# A minibinder at the surface of a YceI-like protein

Target sequence: MLQLFNSVKGFMLLLFLVTTSLSFAQKTFQLDAKPQLKISGTSSLHDWDMVSEIATGKLDATFEGNKITAIKSLVVEMPAESIKSGKNGMDKNAYKALKTNQFKTVKFDLKSASKNADGTWNFTGTFAIAGVTKSVTLKIKETAVSGQSVFEGTYAFKLTDYDITPPTALMGTVKTGNDVKISFTVKFK

Starting binder sequence: QSELLKIAKEFFSPKDFPDFKKLLLERINSGDLTPEEREQLIKLFGEAHVFVIFYEIFYKKKQ

The two are predicted to dock like this:
């Protein structure tokens, strides 16, 4: 008797070391350079892509170690005229359809986030496109690379849901499909 | 410089010309064009038709 007191001292020290290794913090991050933003769709002639590598954004999140446990806020904003196809006529048609002389940016504004059992997130928030704002829920893949949070996802929608008339070209000869998809990879630093 | 090449520069590539020719014919026959618009598309169809024939005879078979 009483190795129990020695065992209790050892156990208390082990518990103290474990508790000191479990910490979490609220952190604010900015969107890193060169996000990967791709808009894809169809037409009567061919499928098409437009890409942007220009956006700004802010992430406020709670971390436990290097892992996000909660997201307080997330905003991403892309200049609408930053999307490019490599064809000037296509770009000008897209900008007219998006009403970019009036509405300069495309914006996502997170309202809530929940983590799924598979480690992905559901982001519920608003997309503002061409002056129309819609509530959406996106499935988001998160990875951590060198202490940076990387978010990947897609958003499929109809142009007409945002009051965008699918553009035409060449006196109505080529017609854009109504279904489009945004694919994105964004990093926060 | 041909109108077809200008359009390819602004909107799409020459590999799309066979399908583009088909769309031009459909548009020409739609019946809702001005005479000036229809004339422009007929000229463009002629350029696309010649290109498609040339492409199929000389370039497509180089695969």
């Amino acid at each position: 008797m009483l190795q129990l007191f020695n065992s209790v001292k050892g156990f208390m020290l082990l518990l103290f070391l474990v508790t000191t290794s479990l910490s979490f913090a609220q952190k604010t991050f900015q969107l890193d350079a060169k996000p990967q933003l791709k808009i894809s769709g169809t037409s009567s002639l061919h499928d098409w892509d437009m890409v942007s590598e220009i956006a700004t954004g802010k992430l406020d999140a709670t971390f436990e170690g290097n892992k996000i446990t909660a997201i307080k806020s997330l905003v991403v904003e892309m200049p609408a005229e930053s999307i490019k196809s490599g064809k000037n006529g296509m770009d000008k048609n897209a900008y007219k359809a998006l009403k970019t002389n009036q509405f300069k940016t495309v914006k996502f504004d997170l309202k809530s986030a929940s983590k799924n059992a598979d480690g992905t997130w559901n982001f519920t928030g608003t997309f503002a496109i061409a002056g129309v704002t819609k509530s959406v829920t996106l499935k988001i893949k998160e990875t951590a690379v060198s202490g940076q949070s990387v978010f990947e996802g897609t958003y499929a929608f109809k142009l007409t849901d945002y009051d965008i008339t699918p553009p035409t070209a060449l006196m109505g000869t080529v017609k854009t499909g109504n279904d489009v998809k945004i694919s994105f990879t964004v990093k926060f630093k | 410089q041909s109108e077809l090449l200008k359009i390819a520069k602004e909107f799409f590539s020459p590999k799309d010309f066979p399908d583009f020719k088909k769309l031009l014919l459909e548009r020409i026959n739609s019946g809702d064009l001005t005479p000036e618009e229809r004339e422009q598309l007929i000229k463009l169809f002629g350029e696309a038709h010649v290109f498609v024939i040339f492409y199929e005879i000389f370039y497509k078979k180089k695969q």

The target is a lipid/polyisoprenoid-binding YceI-like domain-containing protein from Flavobacteriia. The site brings together three stretches of its chain: a loop carrying S44, L45 and H46; K87 and the helical residues N88, G89, M90 and N93; and a largely nonpolar loop from A169 to T173, with V174 next to it.

The binder has 63 residues and meets this surface with three of its helices and the loop after helix 1. Every structure and every effect on binding described here is computed, and none is measured. Each design is made from, and compared with, the best sequence so far, called the parent sequence.

## The binder's loop and helix 2

The first design swaps S to E at position 13, in the binder's loop, and predicted affinity is about unchanged. Serine has no lasting contact with the target, whereas glutamate lies against target K87 and forms a salt bridge with it. Charge pairs exposed to water often add little, which may be the case here. The swap is not kept.

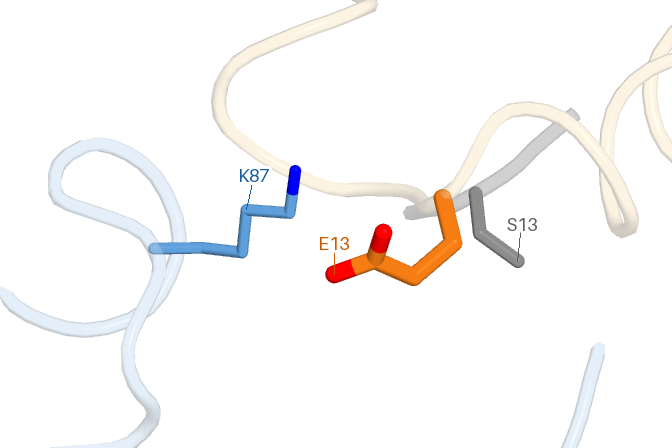
S to E at position 13 beside target K87, with the old side chain in gray, the new one in orange and target residues in blue. In every panel, a dashed line is a polar contact in that particular model; a bond that most other predictions lack is treated as absent in the text.

Combining D to V at position 16 and L to I at position 24, both in helix 2, with E to L at position 37 in helix 3 gives a design predicted to bind far worse. In the parent sequence these positions touch target L45, T173 and M171, respectively, but the variant cannot be placed reliably on the target. Valine and isoleucine branch close to the backbone and could weaken helix 2, though no single swap can be blamed. The parent sequence stays as it is.

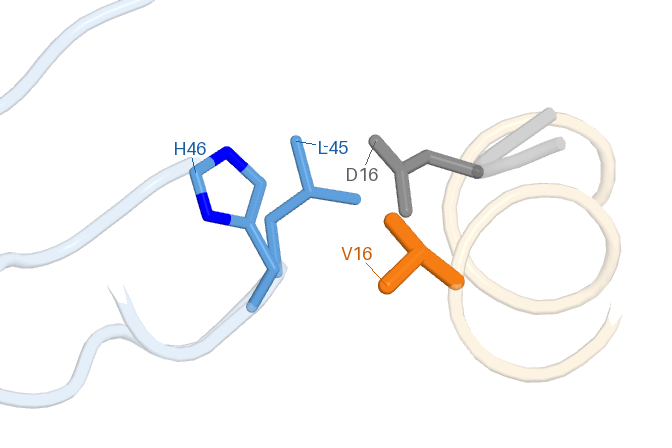
D to V at position 16, with target L45 and H46.

With L to N at position 23, in helix 2, predicted affinity falls steeply. The leucine rests against target S44 and L45, and asparagine replaces that packing with a hydrogen bond to the S44 backbone. Binder F11 gains contact with target N93, but binder A8 and E10 lose hydrogen bonds to target K87, G89 and M90. The new polar contact seems a poor trade for nonpolar cover over target L45, and the swap is dropped.

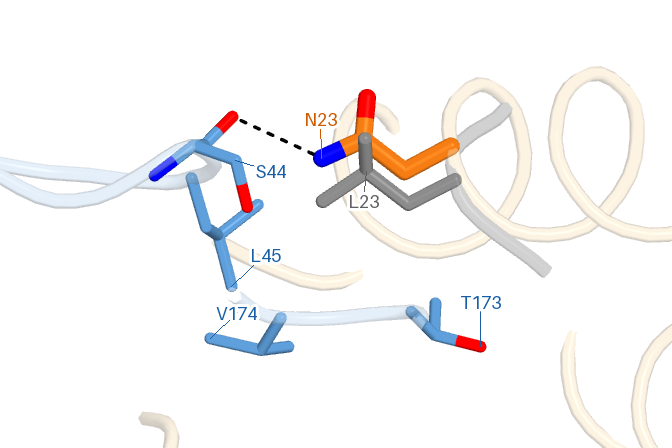
L to N at position 23, among target S44, L45, T173 and V174.

Back in the loop, F to Q at position 12 is predicted to bind much worse and is not carried forward. Phenylalanine lies against target L45, while the glutamine design has no dependable bound arrangement. A polar amide is plausibly a poor partner for that leucine.

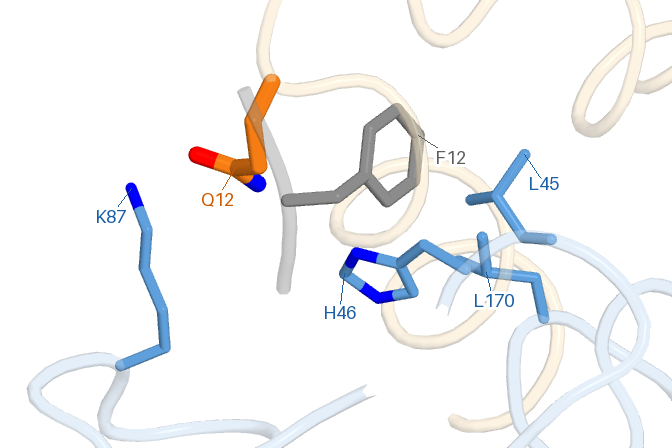
F to Q at position 12, overlaid on the parent's pose, with target L45, H46, K87 and L170.

Swapping R to P at position 27, in helix 2, makes predicted affinity fall sharply. The arginine donates a hydrogen bond to the backbone of target M171 and runs alongside G172 and T173. Proline cannot make that bond and tends to break helices. Either could matter, but the modelled complex is too uncertain to tell. Arginine stays.

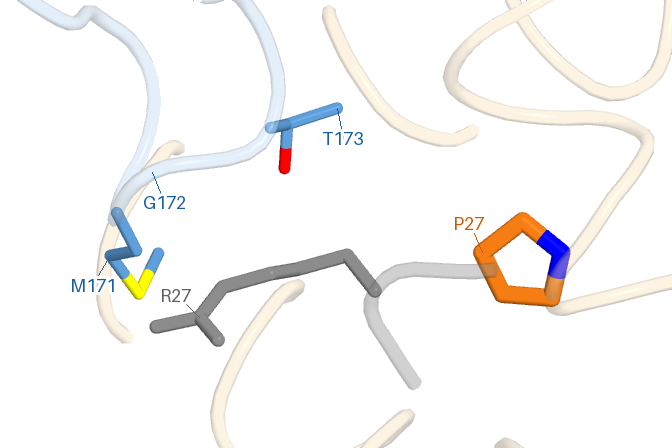
R to P at position 27, overlaid on the parent's pose, with target M171, G172 and T173.

## Helices 1 and 3, from target K87 to M171

The design with F to I at position 11, in helix 1, is predicted to bind better. Phenylalanine touches target G89, M90 and A169, whereas isoleucine meets target L170 and V174 and makes a backbone hydrogen bond to H46.

Its neighbors shift too. Binder L4 now reaches target M171, binder A8 reaches L170, and binder E10 leans on K87. In exchange, binder A8 gives up its hydrogen bond to target K87, and binder E10 its backbone-to-backbone bonds with G89 and M90. The smaller side chain appears to let helix 1 settle against the target's nonpolar loop. This design becomes the parent sequence.

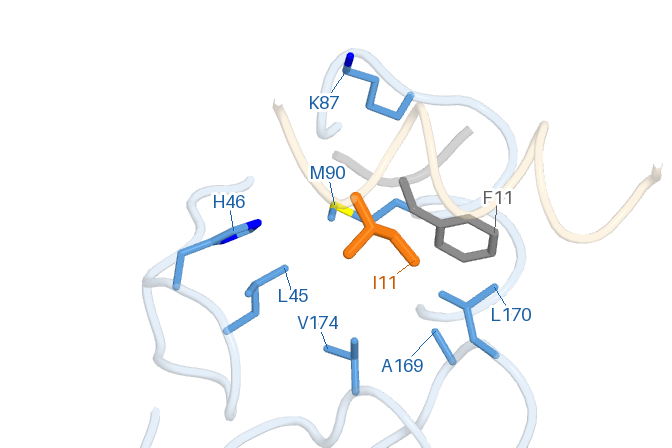
F to I at position 11, with target L45, H46, K87, M90, A169, L170 and V174.

Next come E to D at position 10 in helix 1, F to L at position 12 in the loop, and L to F at position 41 in helix 3, and predicted affinity falls a long way. Position 10 moves from target K87 to N88 and G89. Binder L12 sits against target L45, which F12 only grazes in the parent, and its backbone bonds to target K87. Position 41 stays on target M171.

Elsewhere the binder gains contacts with target H46, K87 and G89, but binder L4 leaves M171 and binder I11 loses both L170 and its bond to H46. Drawing helix 1 away from the nonpolar loop may be the cost, though the swaps cannot be separated. The design is set aside.

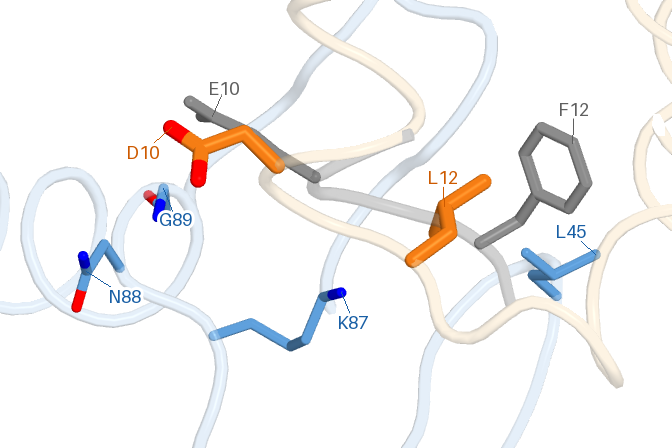
E to D at position 10 and F to L at position 12, with the old binder overlaid on the new pose beside target L45, K87, N88 and G89.

E to Q at position 37, in helix 3, leaves predicted affinity essentially level. Both side chains lie against target M171, which suggests that this contact does not need the negative charge. The parent sequence keeps glutamate.

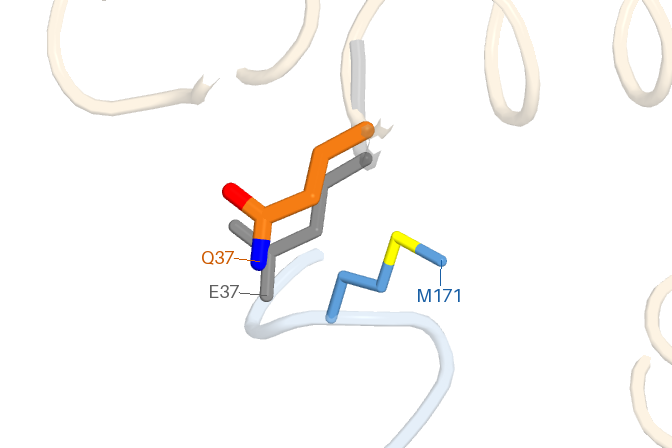
E to Q at position 37, next to target M171.

A design carrying I to E at position 7 in helix 1, F to L at position 12 in the loop, and F to L at position 20 in helix 2 is predicted to bind better. Glutamate keeps the isoleucine's contact with target L170 and adds a hydrogen bond to that residue's backbone. Binder L12 again firms up the contact with target L45 and bonds through its backbone to K87. Binder L20 retains target L170 but gives up the phenylalanine's reach to L45 and V174.

Around them, binder D16 takes over from I11 as hydrogen-bond partner to target H46, and I11 gains contact with target G89. Binder E10 leaves target K87 and now bonds to G89 backbone to backbone. Leucine at position 12 also appears in an earlier design predicted to bind far worse, so the gain can only be credited to the combination. All three swaps enter the parent sequence.

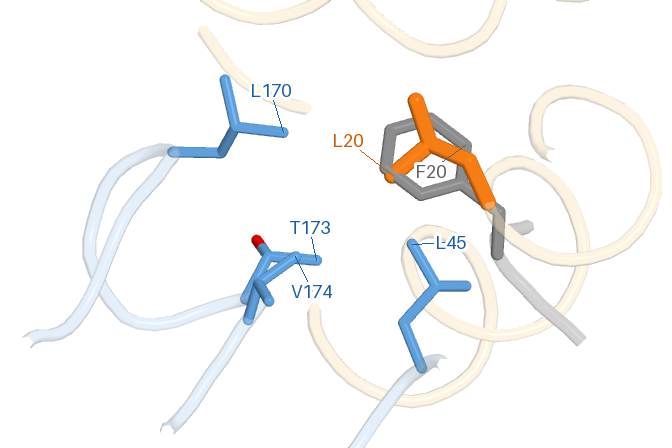
F to L at position 20, with target L45, L170, T173 and V174.

After A to N at position 8, in helix 1, predicted affinity falls heavily. Alanine fits against target L170, but asparagine only brushes it, and binder E7 and I11 lose their hold on it too. New contacts from binder E10 to target N88 and from binder D16 to target L45 do not compensate. The larger, polar side chain probably disturbs a close fit around target L170, and alanine is retained.

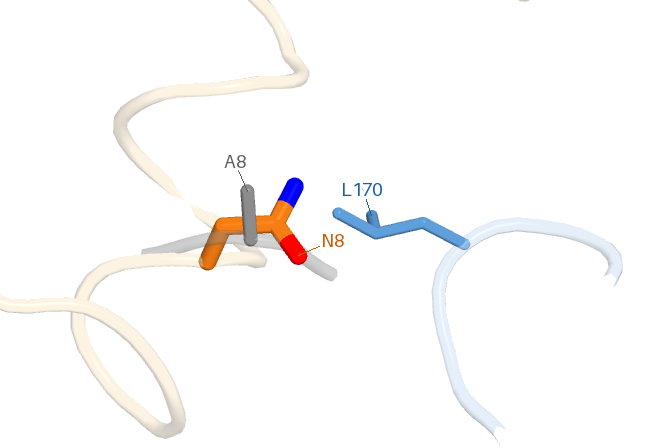
A to N at position 8, beside target L170.

One helical turn earlier, L to I at position 4 is predicted to bind worse. Both residues touch target L170 and M171, so the contacts do not explain the difference. The parent sequence is unchanged.

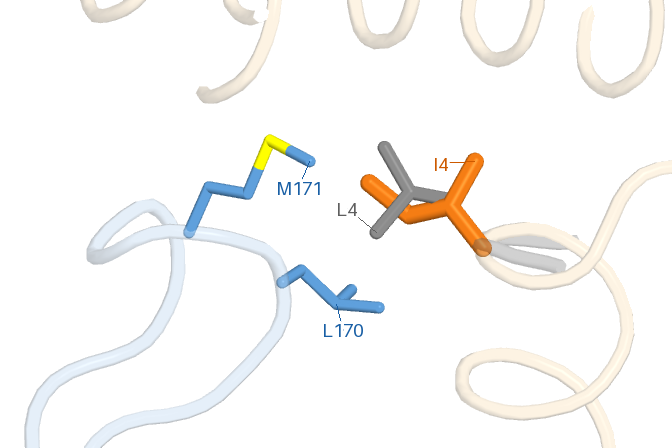
L to I at position 4, with target L170 and M171.

## The target's L45 and L170 loops

L to Y at position 23 in helix 2, together with L to G at position 41 and L to Y at position 44 in helix 3, brings a large fall in predicted affinity. In the parent, binder L23 covers target S44 and L45, binder L41 meets M171, and binder L44 meets L170. No trustworthy placement emerges for the variant. The tyrosines may be too bulky, and glycine both removes a side chain and tends to loosen a helix. None of the swaps is kept.

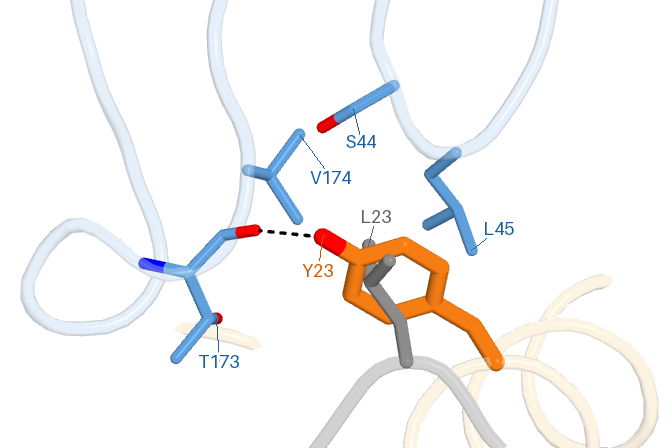
L to Y at position 23, with target S44, L45, T173 and V174.

Another design joins L to I at position 4 in helix 1 with D to G at position 16 and L to I at position 20 in helix 2, and it is predicted to bind far worse. Position 4 keeps its partners, but glycine loses the aspartate's hydrogen bond to target H46. Position 20 moves from target L170 to L45 and T173, while binder L12 comes off L45. The position 4 swap costs less on its own, so the helix 2 swaps probably add to the loss. The design is discarded.

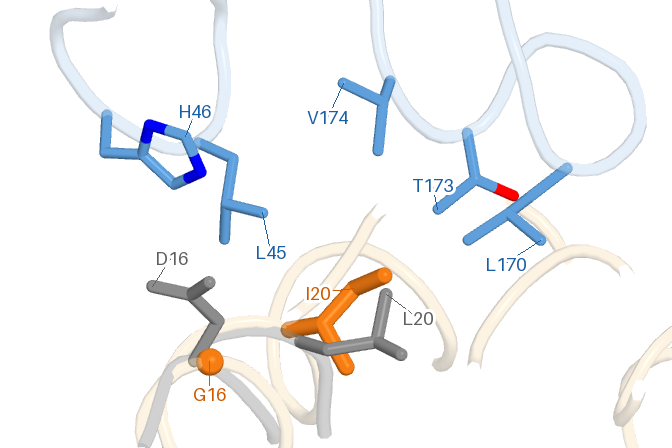
L to I at position 20 and D to G at position 16, with target L45, H46, L170, T173 and V174.

With one swap in each of the three helices, E to K at position 7, L to F at position 23 and E to H at position 37, predicted affinity falls greatly. The parent's residues engage target L170, the S44 and L45 pair, and M171, respectively. The variant's position is too uncertain to show what replaces these contacts. Reversed charge at position 7 and extra bulk at position 23 are both possible causes. The parent sequence stands.

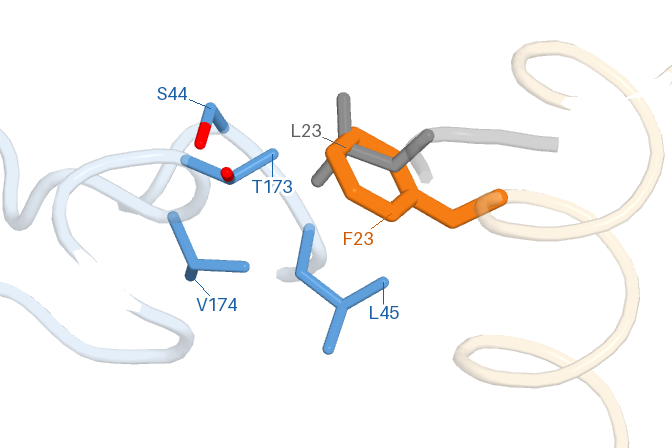
L to F at position 23, with target S44, L45, T173 and V174.

L to E at position 4, in helix 1, yields a design predicted to bind worse. Leucine nestles against target L170 and M171, whereas glutamate hardly meets either. A charged group likely suits these greasy side chains poorly, and leucine remains.

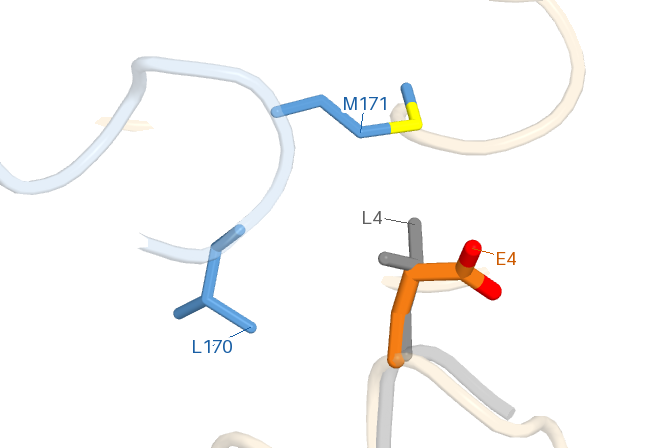
L to E at position 4, beside target L170 and M171.

When E to D at position 7 in helix 1 accompanies L to R at position 12 in the loop and L to H at position 41 in helix 3, the design is predicted to bind much worse. These positions contact target L170, L45 and K87, and M171 in the parent, but the variant gives no convincing complex. Aspartate may be too short for the glutamate's hydrogen bond, and the other swaps put polar groups where leucines meet nonpolar partners. The set is not adopted.

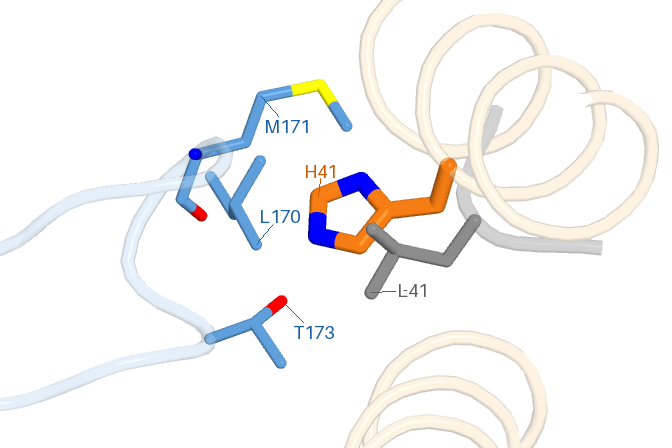
L to H at position 41, with target L170, M171 and T173.

E to K at position 7 and I to F at position 11 in helix 1, plus L to F at position 12 in the loop, make predicted affinity fall. Lysine loses the glutamate's contacts with target L170 and finds no stable partner. Binder F11 keeps target G89 but trades L170 for M90, N93 and A169. Binder F12 touches target L45, L170 and V174 but lacks the backbone bond to K87. The result is consistent with helix 1 needing to stay on target L170, although it isolates no swap. The parent sequence is retained.

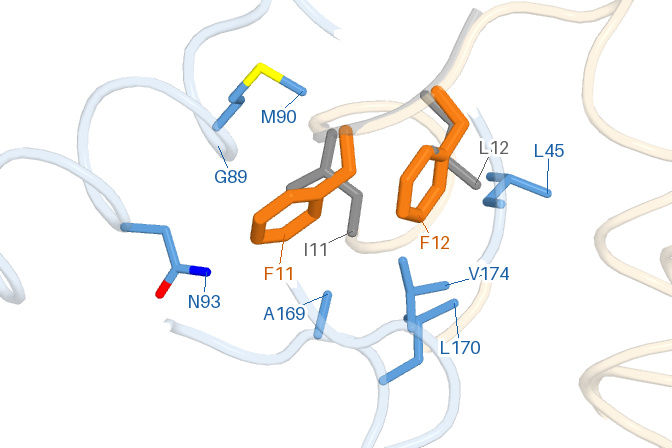
I to F at position 11 and L to F at position 12, with target L45, G89, M90, N93, A169, L170 and V174.

## The whole interface

The best design overall carries I to E at position 7, F to I at position 11, F to L at position 12 and F to L at position 20. It is predicted to bind far better than the starting binder, and its interface is modelled with confidence.

Final binder sequence: QSELLKEAKEILSPKDFPDLKKLLLERINSGDLTPEEREQLIKLFGEAHVFVIFYEIFYKKKQ

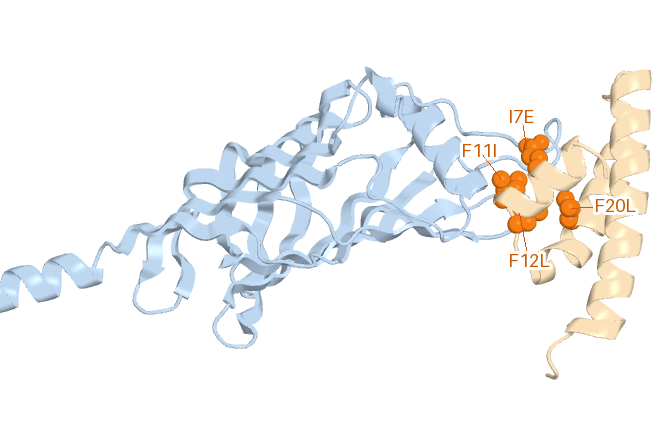
The whole final complex, with the target in pale blue, the binder in pale orange and side chains that differ from the start as orange spheres.

The predictions favor a binder that surrounds target L170 and M171 with mostly aliphatic side chains: L4, a small A8 and I11 from helix 1, L20 from helix 2, and L41 and L44 from helix 3. Isoleucine at position 11 is the only gain traced to a single swap. Target L45 also appears to want nonpolar partners, supplied by binder L12 and L23.

Hydrogen bonds border this packing in the favored design. Binder E7 and R27 reach the backbone of target L170 and M171, binder D16 reaches target H46, and the binder's backbone at positions 9, 10 and 12 engages target K87 and G89. A salt bridge from position 13, or removing the charge at position 37, makes little predicted difference.

The predictions argue against polar replacements at positions 4, 8, 12 and 23, isoleucine at position 4 and proline at position 27. Aromatic residues at position 23, lysine or aspartate at position 7, and replacements for binder L41 also look unfavorable, though that evidence comes only from combined swaps.